# Fitting a nanobody to the helical face of an Hpt domain

The target, an Hpt domain-containing protein from Alphaproteobacteria, presents helices on which hydrocarbon side chains lie beside tyrosines, an asparagine and a glutamate. The chemical problem is to cover the nonpolar surface closely while accommodating its polar neighbours.

Target sequence: MTSESTWDESIVLDVAHLDGYTGGDTELAREVLKIFIDNAPSYLADLGDADCQSWRSSAHKLKGAARGIGAWRLARAAERAEFLGEPAANDDRRVAILKEMSARLEQLKERIQSF

Starting nanobody (VHH): QVQLVESGGSLVQPGGSLRLSCAASGRTSTILSAGWFRQAPGKEREFVAAIILLLGLTNYADSAKGRFTLSRDNTKNTVYLQMNSLKPDDTAVYYCAASKRLTNRLTEEQVAYWGQGTQVTVSS

In silico complex, binder last:
């Protein structure tokens, strides 16, 4: 059984984590979040288009980016995608986790807009 | 301040692979992006690849796309350049670069710290 990270999945965006990285620079934090959101479609597209051999690494990239900004809810979904390993292209679990990640990304976008 | 130590440069045959490493030490908390430039004999130094460290977002020069992969390990303050399908035209001194700018489209003017360079030679 693969052990999940200790992140609090209910947290859409951990502002304290991001403040720690940016040294309290709110404008830098907004730039980081803007860059993440501008690239979000590419993250999901790359994962959705991944073959079984590239699935884990594509999920890992999204997990890393989400973790970096403190988006624990999205990061957990990406971690679960990564744990699928090398699922076949028609594996129903791919479709399910992609839908979940998309929903959590939309929640994150809404949270960032009010930031 | 920040010191960058490169390693991994070597002589390799065309079609071969190399992995370059660049470890950062010192006051690394201000470094937001990192990457690689290279300089062939008689040519100006040129951009190869850069990464926004927090987000893992990479950008590659056209000459590197599809053959080189830039990655990082933030816990070790290290970036890696995996170079595959090497060609004689890849022969150069490769310089690690670190920047205080939040960009993966790095220019020389935006580089705050340079490594000493590591020689990569591709010849039969």
């Amino acid at each position: 059984m693969t052990s999940e990270s200790t992140w609090d999945e209910s947290i859409v965006l951990d502002v304290a984590h991001l403040d720690g990285y940016t040294g309290g620079d709110t404008e830098l934090a907004r730039e980081v979040l803007k860059i993440f959101i501008d690239n979000a479609p590419s993250y999901l597209a790359d994962l959705g288009d991944a073959d079984c051999q590239s699935w884990r690494s594509s999920a890992h990239k999204l997990k890393g980016a989400a973790r970096g900004i403190g988006a624990w809810r999205l990061a957990r979904a990406a971690e679960r995608a990564e744990f699928l390993g090398e699922p076949a292209a028609n594996d129903d679990r791919r479709v399910a986790i992609l839908k979940e990640m998309s929903a959590r990304l939309e929640q994150l976008k809404e949270r960032i807009q009010s930031f | 301040q920040v010191q960058l130590v490169e390693s991994g440069g070597s002589l390799v045959q065309p079609g071969g692979s190399l992995r370059l490493s660049c470890a950062a030490s010192g006051r690394t908390s201000t470094i937001l992006s990192a990457g690689w430039f290279r300089q062939a004999p008689g040519k100006e130094r040129e951009f190869v690849a850069a990464i926004i460290l927090l987000l893992g977002l990479t950008n590659y020069a056209d000459s590197a796309k599809g053959r080189f992969t830039l990655s990082r390990d933030n816990t070790k303050n290290t970036v890696y350049l995996q170079m595959n399908s090497l060609k004689p035209d890849d022969t150069a001194v490769y310089y690690c670069a670190a920047s205080k700018r939040l960009t993966n489209r790095l220019t020389e003017e935006q580089v705050a710290y340079w490594g000493q360079g590591t020689q990569v030679t591709v010849s039969s």

Residues are numbered sequentially along each chain, not by an antibody scheme. The binder's CDR2 loop supplies I52, L54, L55 and L57 to the starting interface, flanked by L32 from CDR1 and L102 from CDR3. All structures and binding outcomes here are computer predictions, not measurements. Each design makes one change to the baseline, the best binder so far.

## Design 1: L54F

For the L54F variant, the interface is predicted to be far weaker. Binder L54 lies against target Y21, V32 and G68, but with phenylalanine there, no reliable complex emerges. A rigid ring may fit this space poorly, and leucine stays.

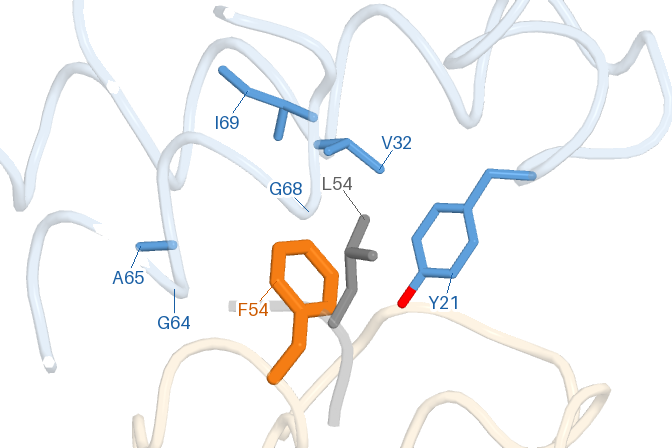
L54F beside target Y21, V32 and G68, with the old side chain gray, the new one orange and target residues blue. Each close-up shows one of several predicted models, with close polar atoms joined by dashes; the description keeps to bonds found in a majority of the models.

## Design 2: L102F

The L102F variant is dropped, as it is expected to bind less well. Binder L102 rests on target E31, V32 and I35, whereas F102 meets target L44, A45, G48 and L98 in a different pose. The relocation suggests that the original site does not readily accept the ring.

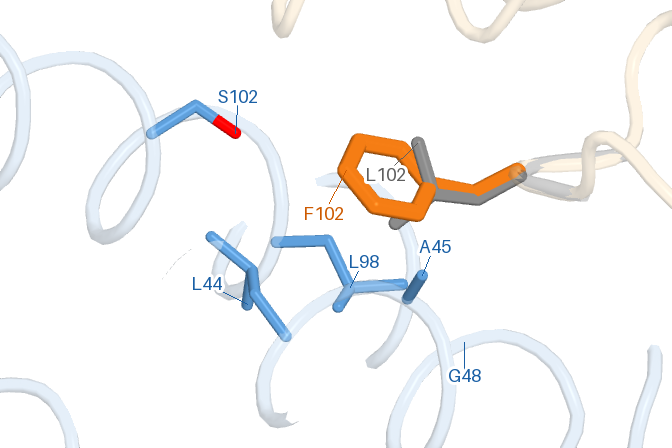
L102F near target L44, A45, G48 and L98, with the old binder superposed on the new pose.

## Design 3: L57N

Swapped into the baseline, L57N severely impairs predicted binding. Binder L57 contacts target N39 and Y43, and the asparagine variant has no dependable pose. Although both partners have polar groups, they may chiefly need a nonpolar surface to lean on.

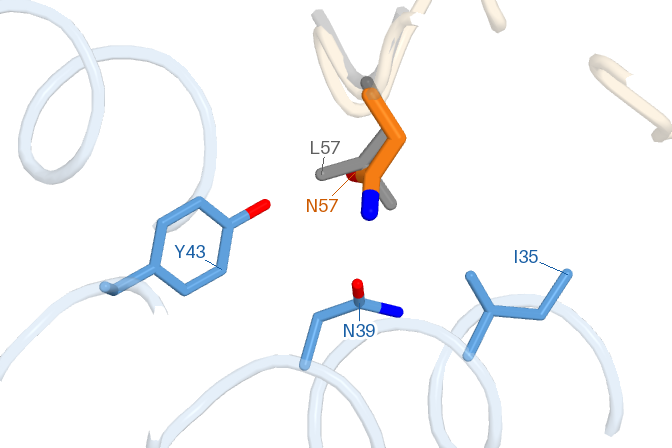
L57N near target I35, N39 and Y43, with the variant superposed on the baseline pose.

## Design 4: L102I

With L102I, computed affinity falls steeply. Leucine's fit against target E31, V32 and I35 gives way to an uncertain placement. Isoleucine is equally large but branches nearer the backbone, so shape probably matters here as well as hydrophobicity.

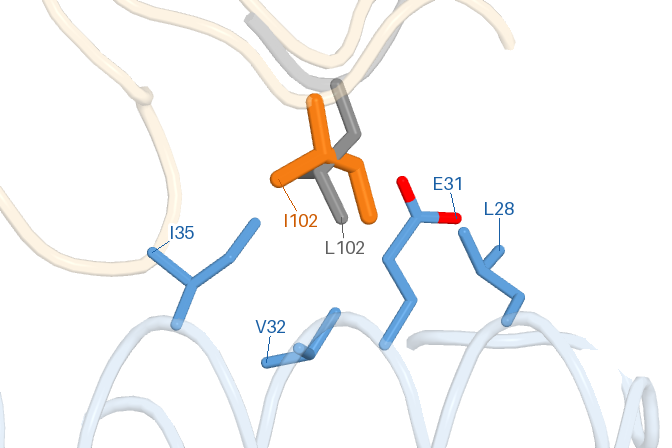
L102I beside target L28, E31, V32 and I35.

## Design 5: L102W

For the L102W variant, the modelled interface is weaker. No trustworthy pose replaces leucine's contacts with target E31, V32 and I35. Since both larger rings and an isomer fare worse, the position appears to suit leucine's particular outline.

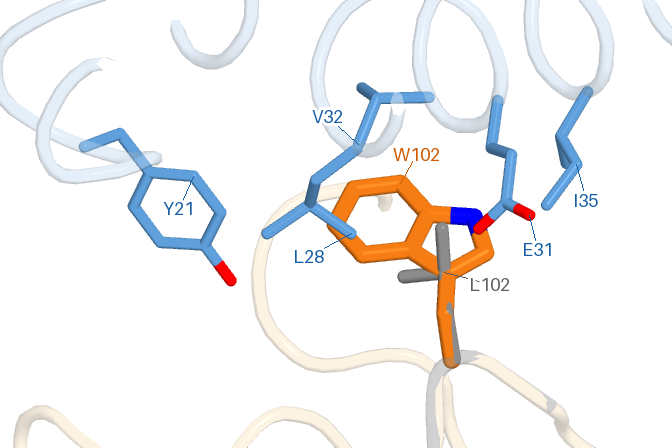
L102W near target L28, E31, V32 and I35, with the variant overlaid on the baseline pose.

## Design 6: L57S

The L57S variant is set aside, with far poorer predicted binding. Serine removes most of the hydrocarbon that meets target N39 and Y43, and the binder cannot be placed with confidence. As with asparagine, a polar group seems a poor trade for that surface.

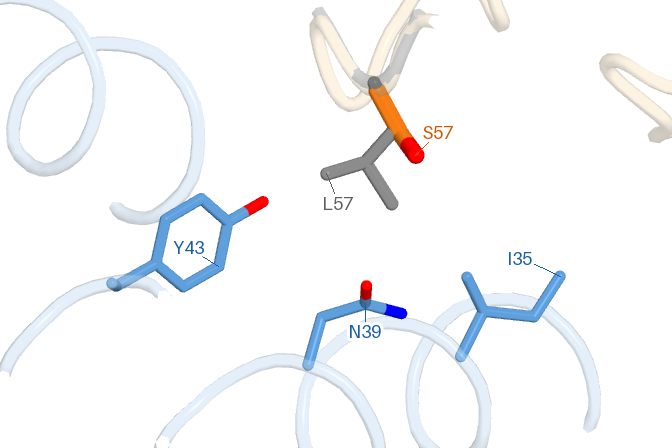
L57S near target I35, N39 and Y43, with the variant overlaid on the baseline pose.

## Design 7: L54Q

Introduced into the baseline, L54Q greatly weakens predicted binding. The variant has no well-defined pose. Glutamine would bring an amide to leucine's place among target Y21, V32 and G68, where it might shed water without finding hydrogen-bond partners.

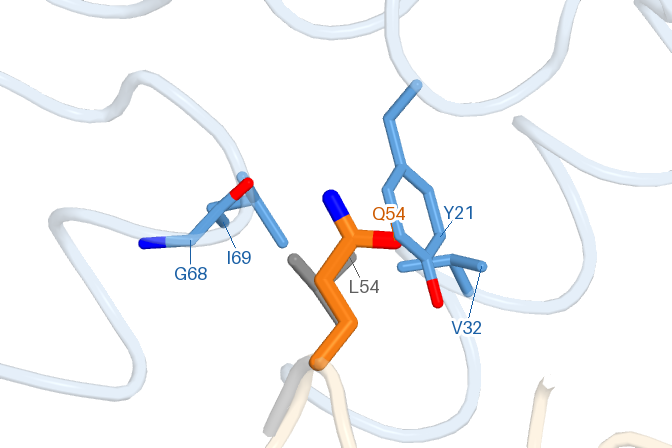
L54Q near target Y21, V32 and G68, with the variant superposed on the baseline pose.

## Design 8: L55I

With L55I, expected affinity drops sharply. Binder L55 sits on the hydrophobic patch of target V32, I35 and F36, while the isoleucine variant finds no convincing position. Moving the branch may spoil a close fit.

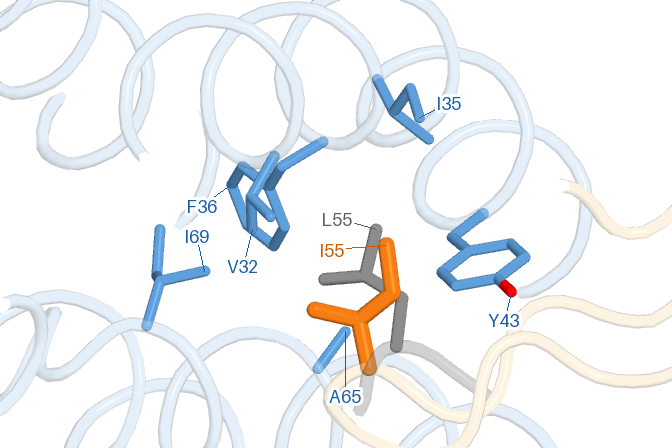
L55I beside target V32, I35 and F36.

## Design 9: L54I

For the L54I variant, the interface is predicted to be far stronger, and it becomes the baseline. Binder I54 keeps leucine's partners, target Y21, V32 and G68, while binder L55 loses contact with target V32. These contacts do not explain the gain. Isoleucine may simply fit more snugly, while remaining compact and nonpolar.

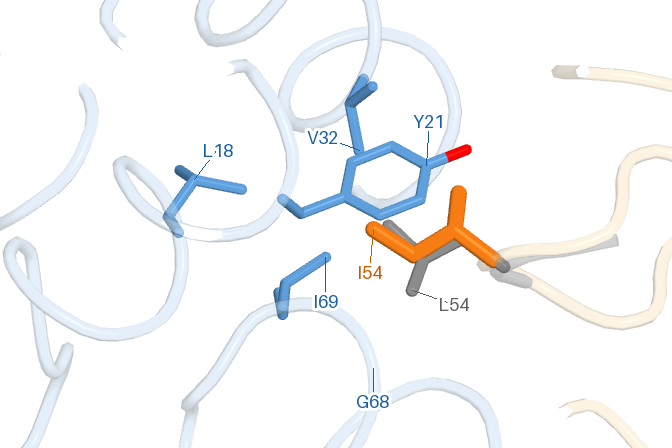
L54I beside target Y21, V32 and G68.

## Design 10: L57H

The L57H variant is discarded, its computed binding being much weaker. Leucine's contacts with target N39 and Y43 are lost to an unresolved pose. Histidine has more bulk than serine or asparagine but is also polar, which points to polarity as the shared difficulty.

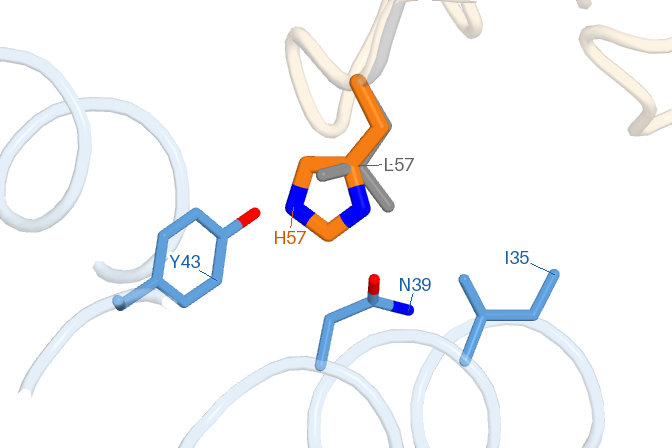
L57H near target I35, N39 and Y43, with the variant overlaid on the baseline pose.

## Design 11: L32V

Placed in the baseline, L32V reduces predicted binding. Binder L32 now rests against target Y21 and L28, but valine only grazes them. The shorter side chain apparently lacks the reach, so leucine remains.

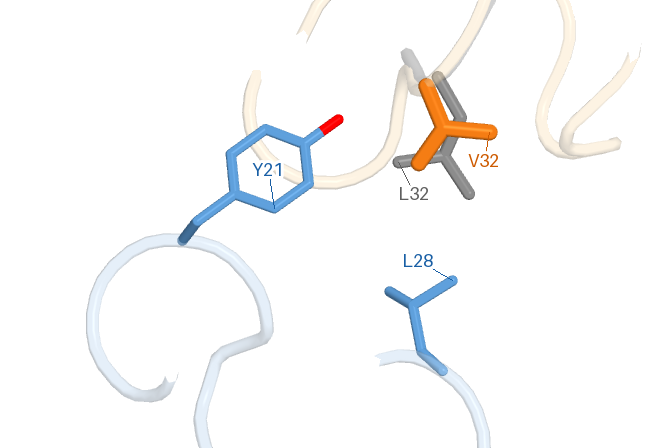
L32V beside target Y21 and L28.

## Design 12: L32H

With L32H, modelled affinity rises, and the change joins L54I in the baseline. Like leucine, binder H32 contacts target Y21 and L28, but it also hydrogen-bonds to Y21. The imidazole ring seems to combine sufficient reach with a polar atom that has a partner.

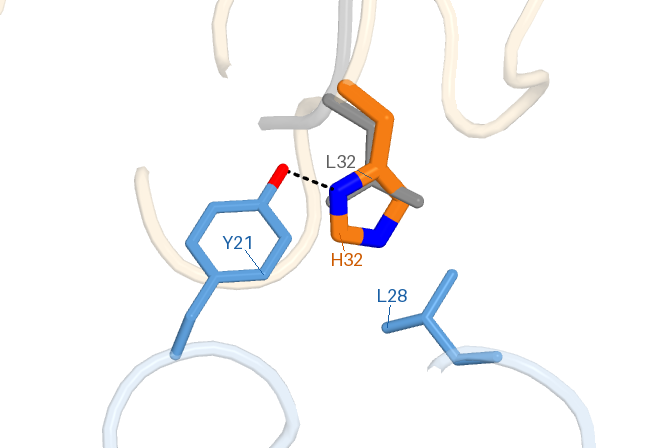
L32H beside target Y21 and L28.

## Design 13: I31N

For the I31N variant, predicted binding is essentially unchanged, so the baseline keeps isoleucine. Either side chain at this CDR1 position only brushes target Y21. So marginal a contact probably makes the chemistry unimportant.

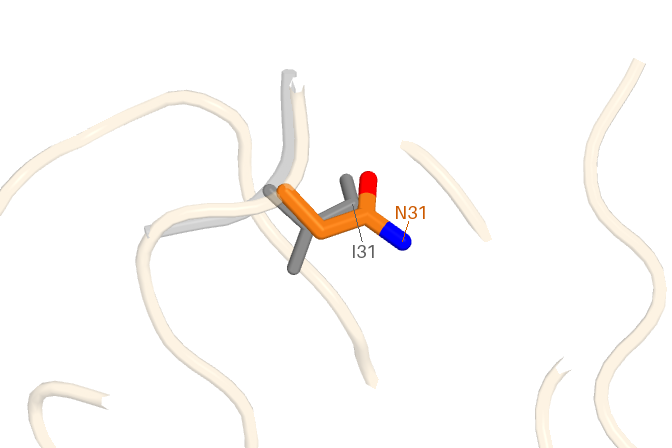
I31N, with no target residue near enough to draw.

## Design 14: L55F

The L55F variant is dropped, with much weaker expected binding. In the baseline, binder L55 contacts target I35, F36 and A65. Phenylalanine adds target V32 and I69 and a backbone hydrogen bond to target Y43, but binder I54 loses target V32. The ring may crowd its neighbour, so more contacts need not mean a better fit. Together with L55I, this suggests a space closely matched to leucine.

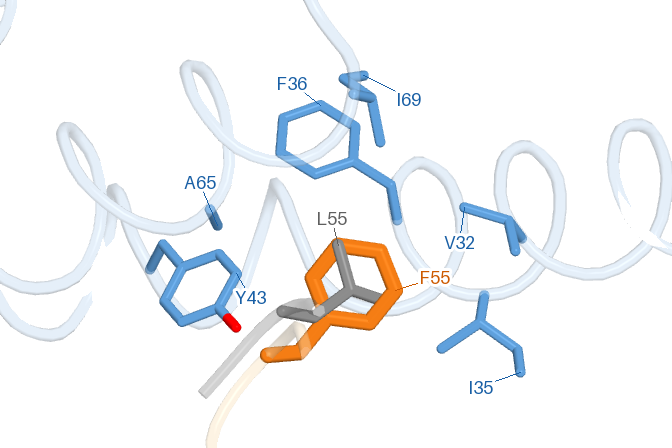
L55F among target V32, I35, F36, Y43, A65 and I69.

## Design 15: L57F

Swapped into the baseline, L57F strengthens predicted binding and is carried forward. Binder F57 retains leucine's contacts with target N39 and Y43 and extends to target I35, F36 and A65. This position evidently has room for a broad nonpolar ring, which covers hydrophobic surface that asparagine, serine and histidine would suit poorly.

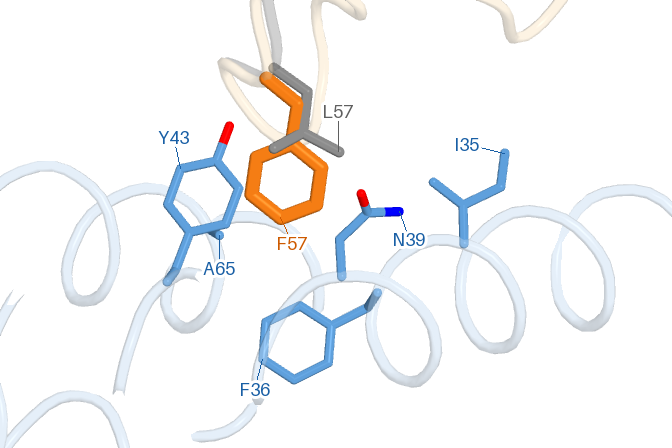
L57F among target I35, F36, N39, Y43 and A65.

## Design 16: I52D

With I52D, computed affinity falls a long way, and isoleucine stays. Both side chains touch target I35, but aspartate sets a charge against hydrocarbon, which is probably costly.

The neighbouring contacts also shift. Binder H32 loses its packing and hydrogen bond with target Y21, and binder I54 leaves target G68. New contacts do not compensate: I54 gains target L28 and a backbone hydrogen bond to target Y21, which binder L55 also now touches.

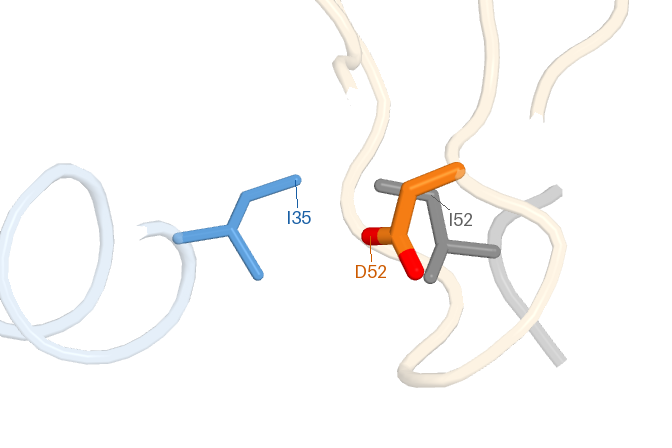
I52D beside target I35.

## Design 17: I54Y

For the I54Y variant, the modelled interface is far weaker, and the change is not kept. Binder Y54 still contacts target Y21 and V32, trades target G68 for L28, and makes a backbone hydrogen bond to Y21. Binder T58 gains a backbone hydrogen bond to target Y43.

However, binder H32 loses both its packing and its hydrogen bond with target Y21, and binder F57 loses target I35. As L54F also suggests, a ring seems too bulky here, and it appears to displace useful neighbours.

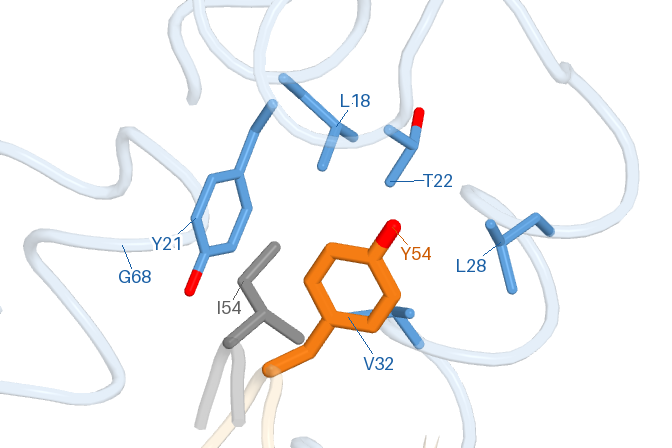
I54Y near target Y21, L28, V32 and G68.

## What this target asks of a binder

The best design is L32H/L54I/L57F. Its interface is modelled with confidence, and it is predicted to bind far better than the starting nanobody.

Final sequence: QVQLVESGGSLVQPGGSLRLSCAASGRTSTIHSAGWFRQAPGKEREFVAAIILILGFTNYADSAKGRFTLSRDNTKNTVYLQMNSLKPDDTAVYYCAASKRLTNRLTEEQVAYWGQGTQVTVSS

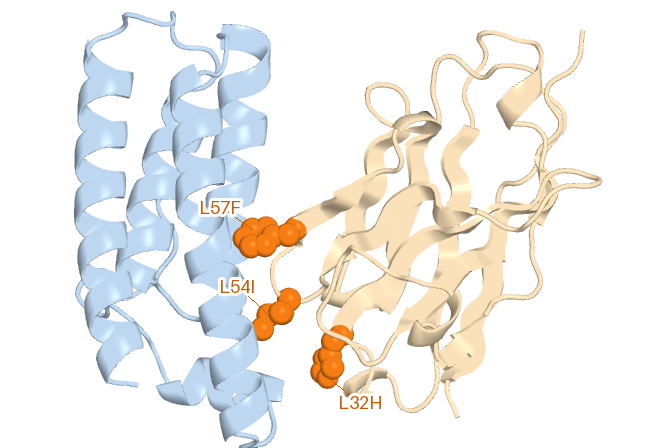
The final complex, with the target pale blue, the binder pale orange and the changed side chains as orange spheres.

The predictions favor a hydrophobic CDR2 core with each side chain shaped to its place. Binder position 54 prefers isoleucine against target Y21, V32 and G68, and position 55 prefers leucine against target I35, F36 and A65. Position 57 benefits from phenylalanine, spanning that same patch and target N39 and Y43. Position 52 does better with isoleucine than aspartate over target I35.

On the flanks, the predictions favor leucine at binder position 102, against target L28, E31, V32 and I35, and histidine at position 32, where it reaches target L28 and hydrogen-bonds to target Y21. Position 31 appears to contribute little.

They argue against aromatic rings at binder positions 54, 55 and 102, polar or charged side chains at 52, 54 and 57, and a shortened side chain at 32. Even leucine and isoleucine are not interchangeable: moving the branch greatly improves predicted binding at 54 and greatly weakens it at 55 and 102.